Interviewer: How does a small protein grip a site that offers both a strand's polar backbone and a patch of aromatic rings and prolines? Our target is a Bacteroidota protein, Activator of Hsp90 ATPase homolog 1-like protein.

Target sequence: MADIKKKVIVDTDSEKTFRVFLQDLGNWWPKAYTWSQDQLVALKVNPIVNGFFTEIGPYGFQSDWGRITKIDDNSITFYWQIGPSRAPEPNPERASEVEISFNNENGYTKILLEHRNFSKHGTEGDTYEEMMASSEGWDYILATFVEYLLTKAP

Starting minibinder, 94 residues: MIVLDIYDDGEGSAEIVLYKDGFEAMRRVFKSAESRRRGPFLEIFLRFMRGYISDSPAEAREALRRLIEKARRYRGEASRIIAEIAERILREYF

In silico complex, binder last:
């Protein structure tokens, strides 16, 4: 399977959209798509190169989802360090890569997501890509973000 | 290779760290005052471990067995509860 490419358009400006995406990650990310689920404490992002996306659950539970490889004013690229079985894969040589950009379109924001290099996850990579490309993968995750963003009002 | 390590601080807390091929994959602190039975610790730990159990059941079993051995070297209640949880996973899922 080829890379995953998703596009979403929102009527919030790109700077705010990107900021809310990262700063409020733990407020909008679907809790069912975490190990902690209803007991999720936080999702933290350290927004620098080599910073991590980290799930924080109860009882000191911490697990890194991925490492940032590039970040600028309107985009972030990070290793996706969760394998096909949903077990963490902390070795960066076995991680796929996600790039998300927030592009200004006359007061709207075009969000572009690309998830690539699923072969790094091994023999289950194609099946994993298929699931993440489906309506239950990135489409659902991004829809949850859009719904959350609407609650923030212009 | 999956390795589960434990360190009990002697003050009612025990820290568990999971390594995959030498990289840290998960860390968790259990405080004995926070849980008594099959609470969120077991549920989240099992959800986390199921991927490794599916991928490499023999390695997951051995990591859990060694975690029990390491936990039993401590005298604290936190480590005792962790050993009981790991024993339960071994009985129910292997």
């Amino acid at each position: 399977m080829a890379d995953i490419k998703k596009k979403v358009i929102v009527d919030t400006d790109s700077e705010k959209t990107f900021r809310v995406f990262l700063q409020d990650l733990g407020n909008w990310w679907p809790k069912a798509y975490t190990w902690s689920q209803d007991q999720l404490v936080a999702l933290k992002v350290n927004p620098i190169v080599n910073g991590f996306f980290t799930e924080i659950g109860p009882y000191g539970f911490q697990s890194d989802w991925g490492r940032i490889t590039k970040i600028d004013d309107n985009s972030i690229t990070f290793y996706w360090q969760i394998g096909p079985s949903r077990a963490p894969e902390p070795n960066p040589e076995r991680a796929s890569e996600v790039e998300i950009s927030f592009n200004n379109e006359n007061g709207y924001t075009k969000i572009l997501l690309e998830h690539r290099n699923f072969s790094k996850h091994g023999t289950e990579g194609d099946t994993y890509e298929e699931m993440m490309a489906s309506s239950e993968g990135w489409d659902y995750i991004l829809a949850t973000f859009v719904e959350y963003l609407l609650t923030k009002a212009p | 290779m999956i390795v589960l390590d434990i360190y009990d601080d002697g003050e009612g807390s025990a820290e568990i760290v999971l390594y995959k091929d030498g990289f840290e994959a998960m860390r968790r602190v259990f405080k004995s005052a926070e849980s008594r039975r099959r609470g969120p610790f077991l549920e989240i730990f099992l959800r986390f471990m199921r991927g490794y159990i599916s991928d490499s059941p023999a390695e997951a079993r051995e990591a859990l067995r060694r975690l029990i051995e390491k936990a039993r070297r401590y005298r604290g209640e936190a480590s005792r509860i962790i050993a009981e949880i790991a024993e339960r996973i071994l009985r129910e899922y292997f």

Designer: Every structure and binding outcome here is computed, and none is measured. The binder's third strand pairs with the target around Tyr59 to Ser63, while its first helix lies against target Trp35, Phe61 and the loop from Ser85 to Pro88. This design is our first baseline, and each mutant is made from, and compared with, the best so far.

Interviewer: Would a mutant with binder edits p.Lys20Arg, p.Met26Leu and p.Tyr52Phe be a stronger or weaker candidate?

Designer: Weaker, the prediction says. Arg20, on the second strand, keeps the salt bridge to target Glu89 and adds a hydrogen bond to Pro88's backbone. Leu26 still rests on target Phe61. But Phe52, on the helix, lacks tyrosine's hydroxyl and loses its bond to Pro88, and binder Val29 loses its backbone pairing with target Tyr59. Those losses may outweigh the gain.

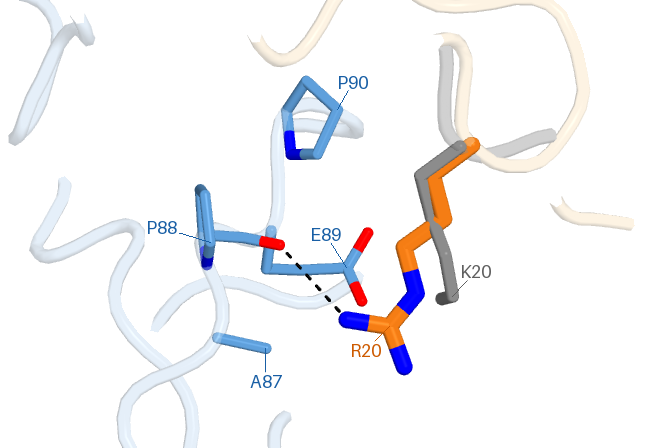
The p.Lys20Arg edit near target Ala87 to Pro90, with the old side chain gray, the new one orange and target residues blue. Dashes in these pictures mark polar contacts in a single prediction; some don't hold up in repeat predictions, and the text doesn't count them.

Interviewer: Would p.Lys20Ile with p.Ala25Thr outcompete the baseline?

Designer: No, it is predicted to lose badly, with no reliable bound arrangement. Isoleucine cannot form the salt bridge. Ala25, on the third strand, bonds through its backbone to target Ser63 and sits against Pro90, where a branched threonine may not fit.

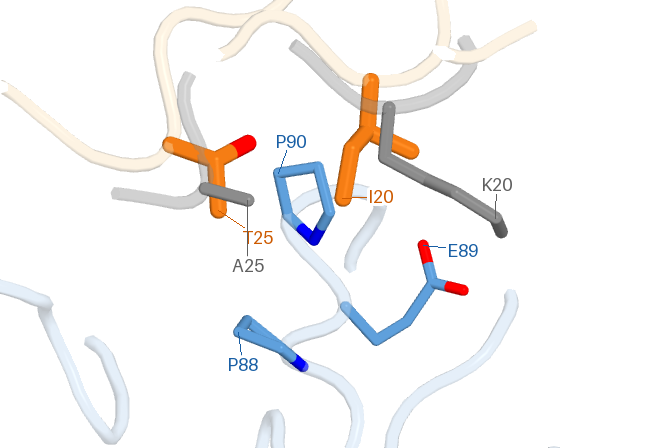
The p.Ala25Thr and p.Lys20Ile edits beside target Pro88, Glu89 and Pro90.

Interviewer: Do p.Ala25Ile and p.Phe30Asp improve complementarity?

Designer: No, modelled binding worsens sharply, and the binder finds no convincing placement. Isoleucine may crowd target Pro90. Binder Phe30, on the same strand, has no consistent target contact, so any harm from aspartate might come through the binder's own fold.

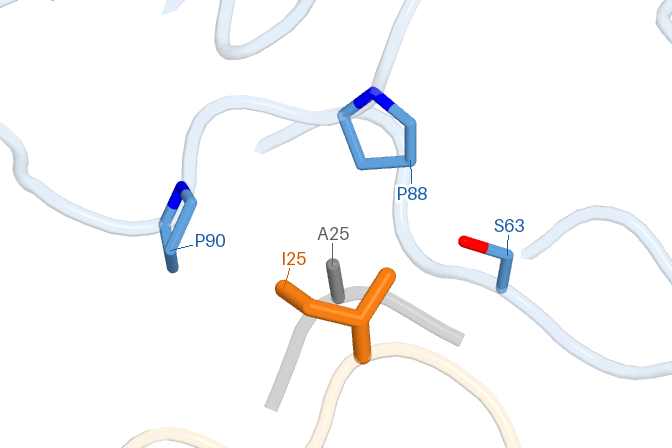
The p.Ala25Ile edit near target Ser63, Pro88 and Pro90.

Interviewer: How do p.Lys20Tyr, p.Glu34Leu and p.Pro40His change binding?

Designer: They erode predicted binding. Tyr20 lies against target Glu89 and Pro90 and hydrogen-bonds to Arg94, but gives up the salt bridge, a plausible cost. Leu34, in a loop, touches target Tyr59 as glutamate did. His40, on the helix, only grazes target Gln39.

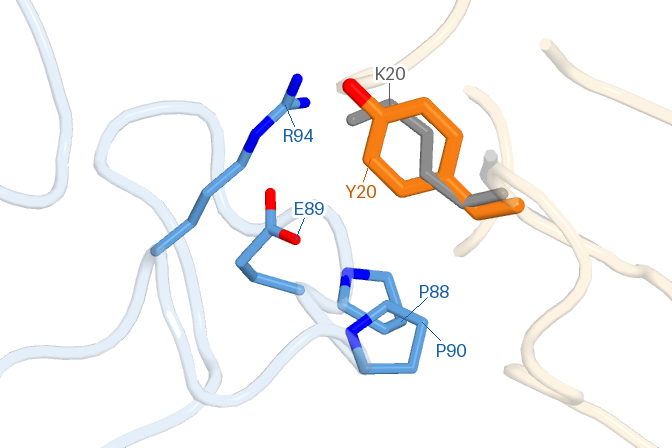
The p.Lys20Tyr edit with target Pro88, Glu89, Pro90 and Arg94.

Interviewer: I'm worried that p.Lys20Asn with p.Ala25Tyr might wreck binding. Should I be?

Designer: Yes, binding is predicted to be far worse, and the docking becomes uncertain. Asparagine is short and neutral, a poor partner for target Glu89, while tyrosine puts a whole ring where a methyl group met Pro90.

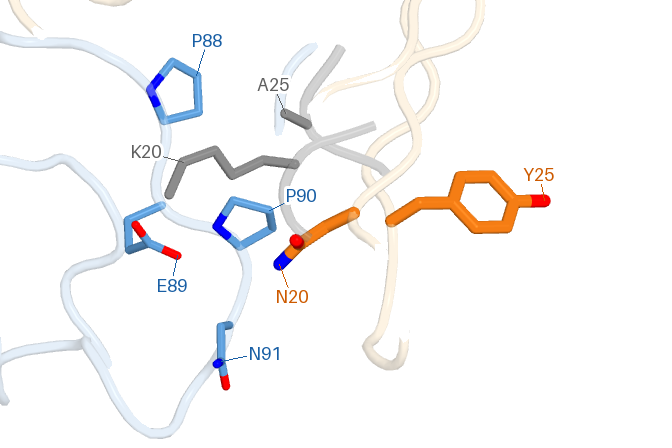
The p.Ala25Tyr and p.Lys20Asn edits overlaid on the baseline pose, near target Pro88 to Asn91.

Interviewer: Is a mutant carrying p.Lys20Asn, p.Ala25Ile and p.Val29Ile stronger or weaker?

Designer: Much weaker, it seems, with no dependable model of the complex. Binder Val29 pairs with target Tyr59 through backbone atoms, which isoleucine also has. I suspect the lost charge at 20 and the bulk at 25 more, though neither is isolated.

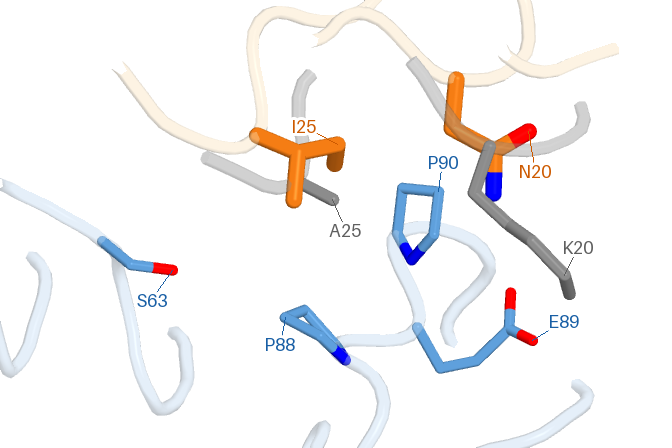
The p.Ala25Ile and p.Lys20Asn edits with target Ser63 and Pro88 to Pro90.

Interviewer: Could p.Glu24Val with p.Glu43Ile beat the baseline?

Designer: No, it is expected to fall far behind, without a settled binding mode. Binder Glu24, on the third strand, only brushes target Pro90, and Glu43, on the helix, makes no lasting contact. The contacts don't explain this result.

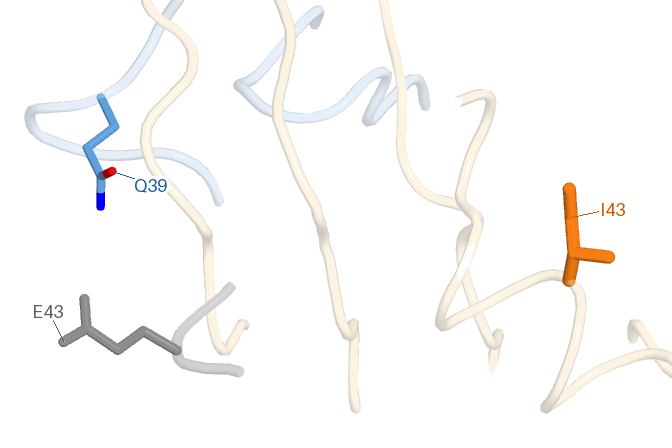
The p.Glu43Ile edit overlaid on the baseline pose, near target Gln39.

Interviewer: Do p.Ala25Asp and p.Tyr52Asn make a better fit?

Designer: No, computed binding worsens greatly, and no trustworthy pose emerges. Aspartate brings a charge against the nonpolar ring of target Pro90. Asparagine probably cannot cover target Ala87 and Pro88 as the tyrosine ring does.

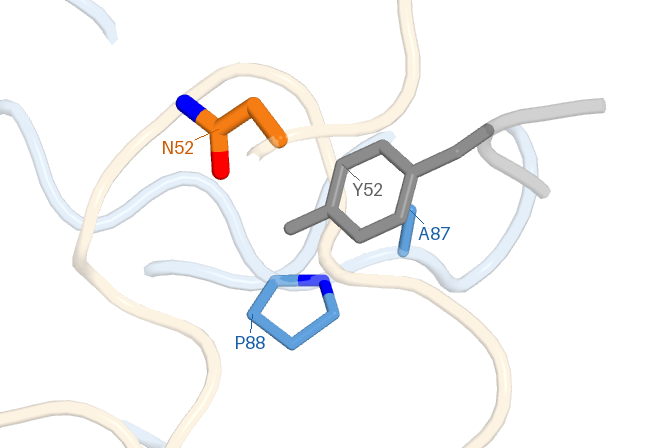
The p.Tyr52Asn edit overlaid on the baseline pose, beside target Ala87 and Pro88.

Interviewer: What do p.Glu34Asp, p.Arg47Gln and p.Phe48Asp do to binding?

Designer: They severely erode predicted binding, leaving the placement unresolved. On the baseline's helix, Arg47 bonds to the backbone of target Trp35 and leans on Trp35 and Gln37, while Phe48 nestles among target Trp35, Phe61 and Pro88. Burying aspartate there is likely costly. Shortening Glu34 may also loosen its contact with target Tyr59.

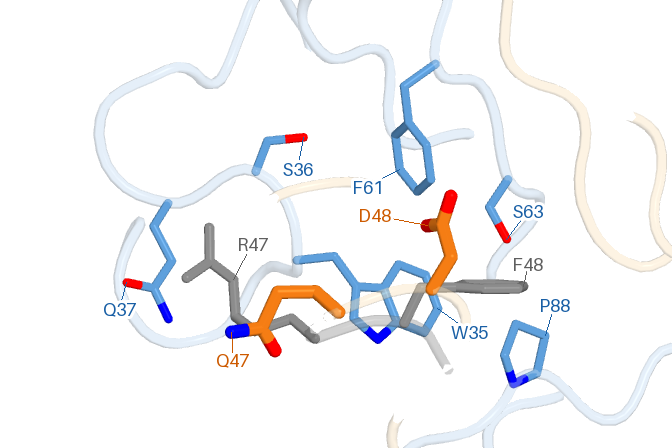
The p.Arg47Gln and p.Phe48Asp edits overlaid on the baseline pose, near target Trp35, Gln37, Phe61 and Pro88.

Interviewer: Should I worry about p.Arg47Tyr with p.Tyr52Asp?

Designer: Yes, the prediction is far worse, with no credible docking. Tyrosine at 47 may miss arginine's hydrogen bond to target Trp35, and aspartate at 52 replaces a ring with a charge against target Ala87 and Pro88.

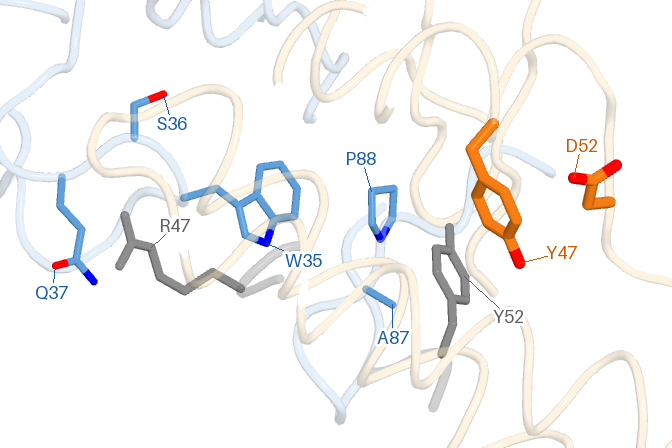
The p.Arg47Tyr and p.Tyr52Asp edits overlaid on the baseline pose, near target Trp35, Gln37, Ala87 and Pro88.

Interviewer: Would p.Lys20Arg, p.Met26Leu and p.Arg28Leu give a stronger or weaker candidate?

Designer: Much stronger, by prediction, and all three carry into the new baseline. Arg20 keeps the salt bridge, and Leu26 reaches target Pro88 as well as Phe61. Leu28, on the third strand, touches Phe61 alone, where arginine also touched Tyr59. Binder Asp21 gains a hydrogen bond to target Asn91, though some packing on target Trp35, Ser36 and Tyr59 goes.

The first mutant shared two of these edits, so the difference lies in having Leu28, keeping Tyr52, or both. Leucine plausibly suits the nonpolar Phe61 ring better than a charged side chain does.

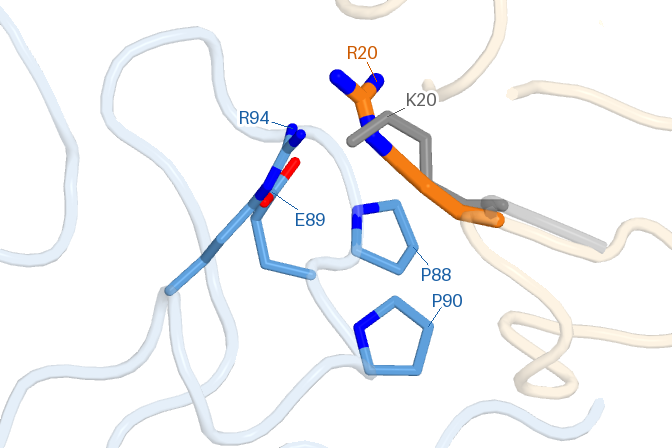
The p.Lys20Arg edit with target Pro88, Glu89, Pro90 and Arg94.

Interviewer: Would p.Gly51Pro with p.Tyr52Phe outcompete this baseline?

Designer: Yes, in the model it would, and both edits are kept. Pro51, on the helix, trades glycine's backbone bond to target Ser85 for packing against Arg86 and Ala87. Phe52 still covers target Ala87 and Pro88. Its bond to Pro88's backbone goes, but binder Arg20 now supplies one, while Asp21's bond and Leu26's contact with Pro88 disappear. Phe52 also appeared in a weaker mutant, so its value may depend on its neighbors.

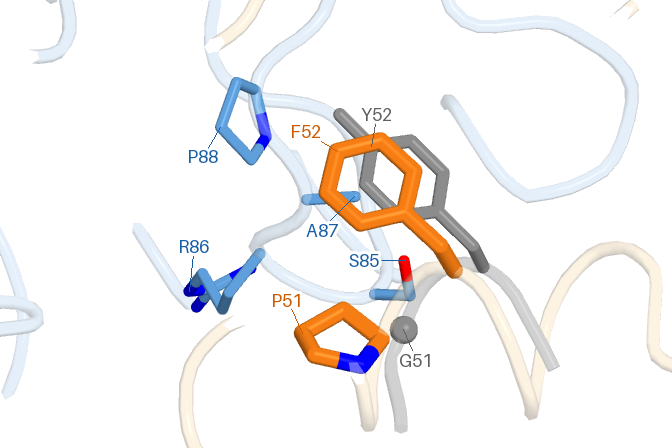
The p.Tyr52Phe and p.Gly51Pro edits along target Ser85 to Pro88.

Interviewer: Do p.Leu28Thr and p.Pro51Tyr improve complementarity?

Designer: No, predicted binding worsens. Thr28 still touches target Phe61 and adds a hydrogen bond to Tyr59's backbone, and Tyr51 reaches Trp35 besides Arg86 and Ala87. Binder Phe52 loses target Ala87, but other helix contacts are gained, so the contacts don't readily explain the decline. Threonine may simply offer Phe61 less nonpolar surface.

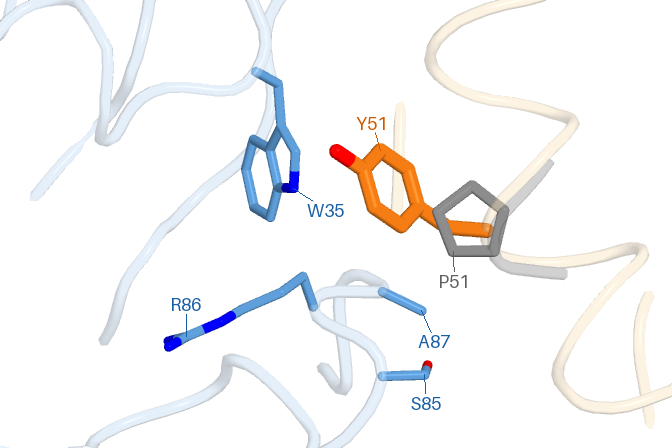
The p.Pro51Tyr edit with target Trp35, Ser85, Arg86 and Ala87.

Interviewer: How is binding changed by p.Arg20Leu and p.Glu34Gln?

Designer: It is expected to weaken. Leu20 keeps only the contact with target Pro90, losing both the Glu89 salt bridge and the bond to Pro88. Gln34 gives up a marginal touch on target Tyr59, and binder Pro51 slips off Arg86. Losing arginine's polar contacts seems the likeliest cause.

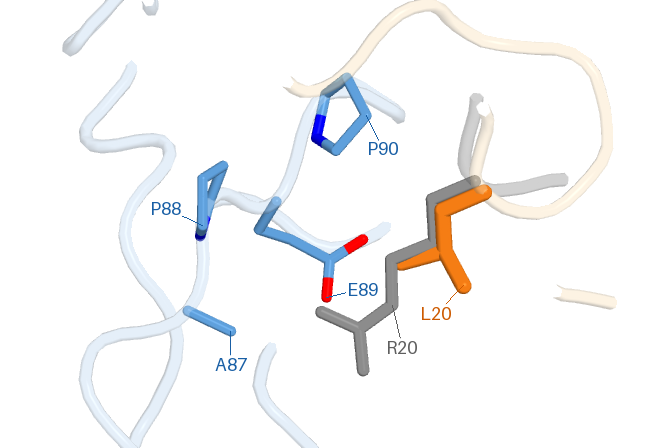
The p.Arg20Leu edit beside target Ala87 to Pro90.

Interviewer: Might p.Arg27Met with p.Pro51Gly wreck binding?

Designer: Yes, binding is predicted to drop steeply. Arg27, on the third strand, pairs backbone to backbone with target Gln62, whereas Met27 hardly meets it. Gly51 no longer holds the target loop, and binder Leu26 and Ile44 lose target Phe61 and Tyr59, respectively. Methionine has the same backbone, and glycine served in earlier baselines, so I infer a wider shift in how the binder sits.

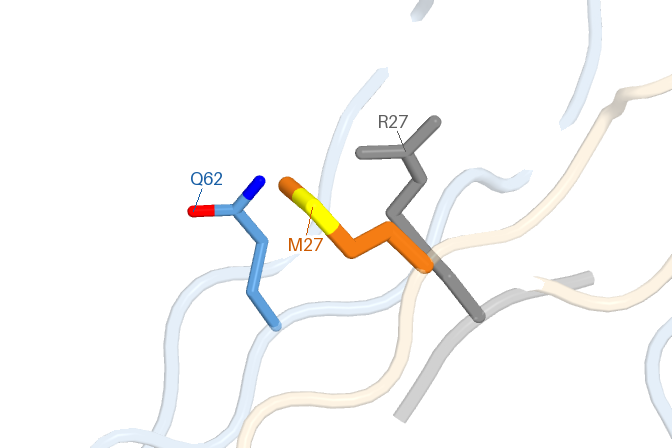
The p.Arg27Met edit beside target Gln62, with the old binder overlaid on the new pose.

Interviewer: Would p.Glu24Met, p.Leu28Pro and p.Phe52His make a stronger or weaker candidate?

Designer: Far weaker, it seems, with no well-defined complex. Proline lacks a backbone NH and could distort the pairing strand, besides removing leucine from target Phe61. Histidine is a more polar cover for target Ala87 and Pro88. Met24 replaces a residue at the fringe of the interface.

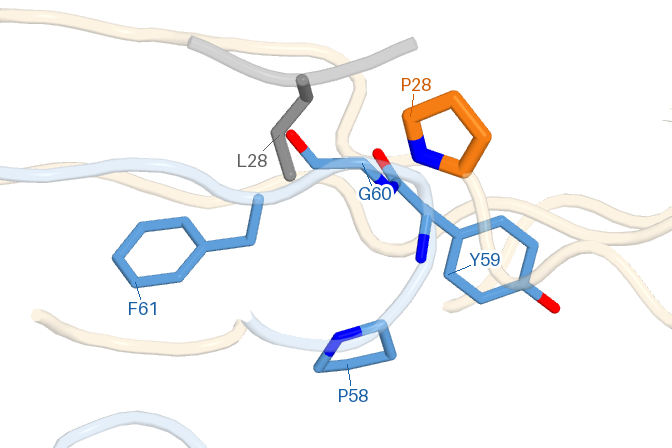
The p.Leu28Pro edit overlaid on the baseline pose, near target Pro58 to Phe61.

Interviewer: Which design comes out best overall?

Designer: The one combining p.Lys20Arg, p.Met26Leu, p.Arg28Leu, p.Gly51Pro and p.Tyr52Phe. It is predicted to bind far better than the start, with a confidently modelled interface.

Final sequence: MIVLDIYDDGEGSAEIVLYRDGFEALRLVFKSAESRRRGPFLEIFLRFMRPFISDSPAEAREALRRLIEKARRYRGEASRIIAEIAERILREYF

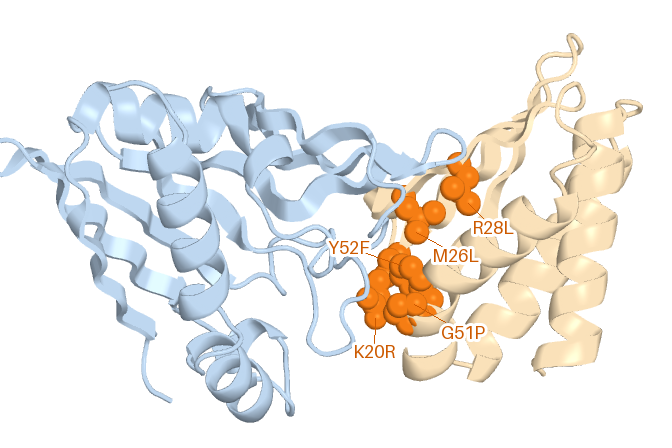
The whole final complex, with the target pale blue, the binder pale orange and side chains that differ from the start as orange spheres.

Interviewer: What does this target want from a binder?

Designer: The predictions favor an intact strand, with binder positions 25, 27 and 29 hydrogen-bonding to target Ser63, Gln62 and Tyr59. They favor a long, positive side chain at 20 for target Glu89, alanine at 25 beside Pro90, and leucines at 26 and 28 against Phe61. Binder Phe23 covers target Pro90 to Pro92. On the helix, they favor nonpolar packing: Phe41 and Ile44 on target Tyr59, Phe48 on Trp35 and Phe61, and Pro51 with an aromatic ring at 52 along Arg86 to Pro88. Binder Asp55 adds a hydrogen bond to target Ser85.

Edits always came in groups, so the warnings are inferences. The predictions disfavor a neutral residue at 20, anything larger than alanine at 25, proline in the pairing strand, and charged or small polar replacements for the rings at 48 and 52.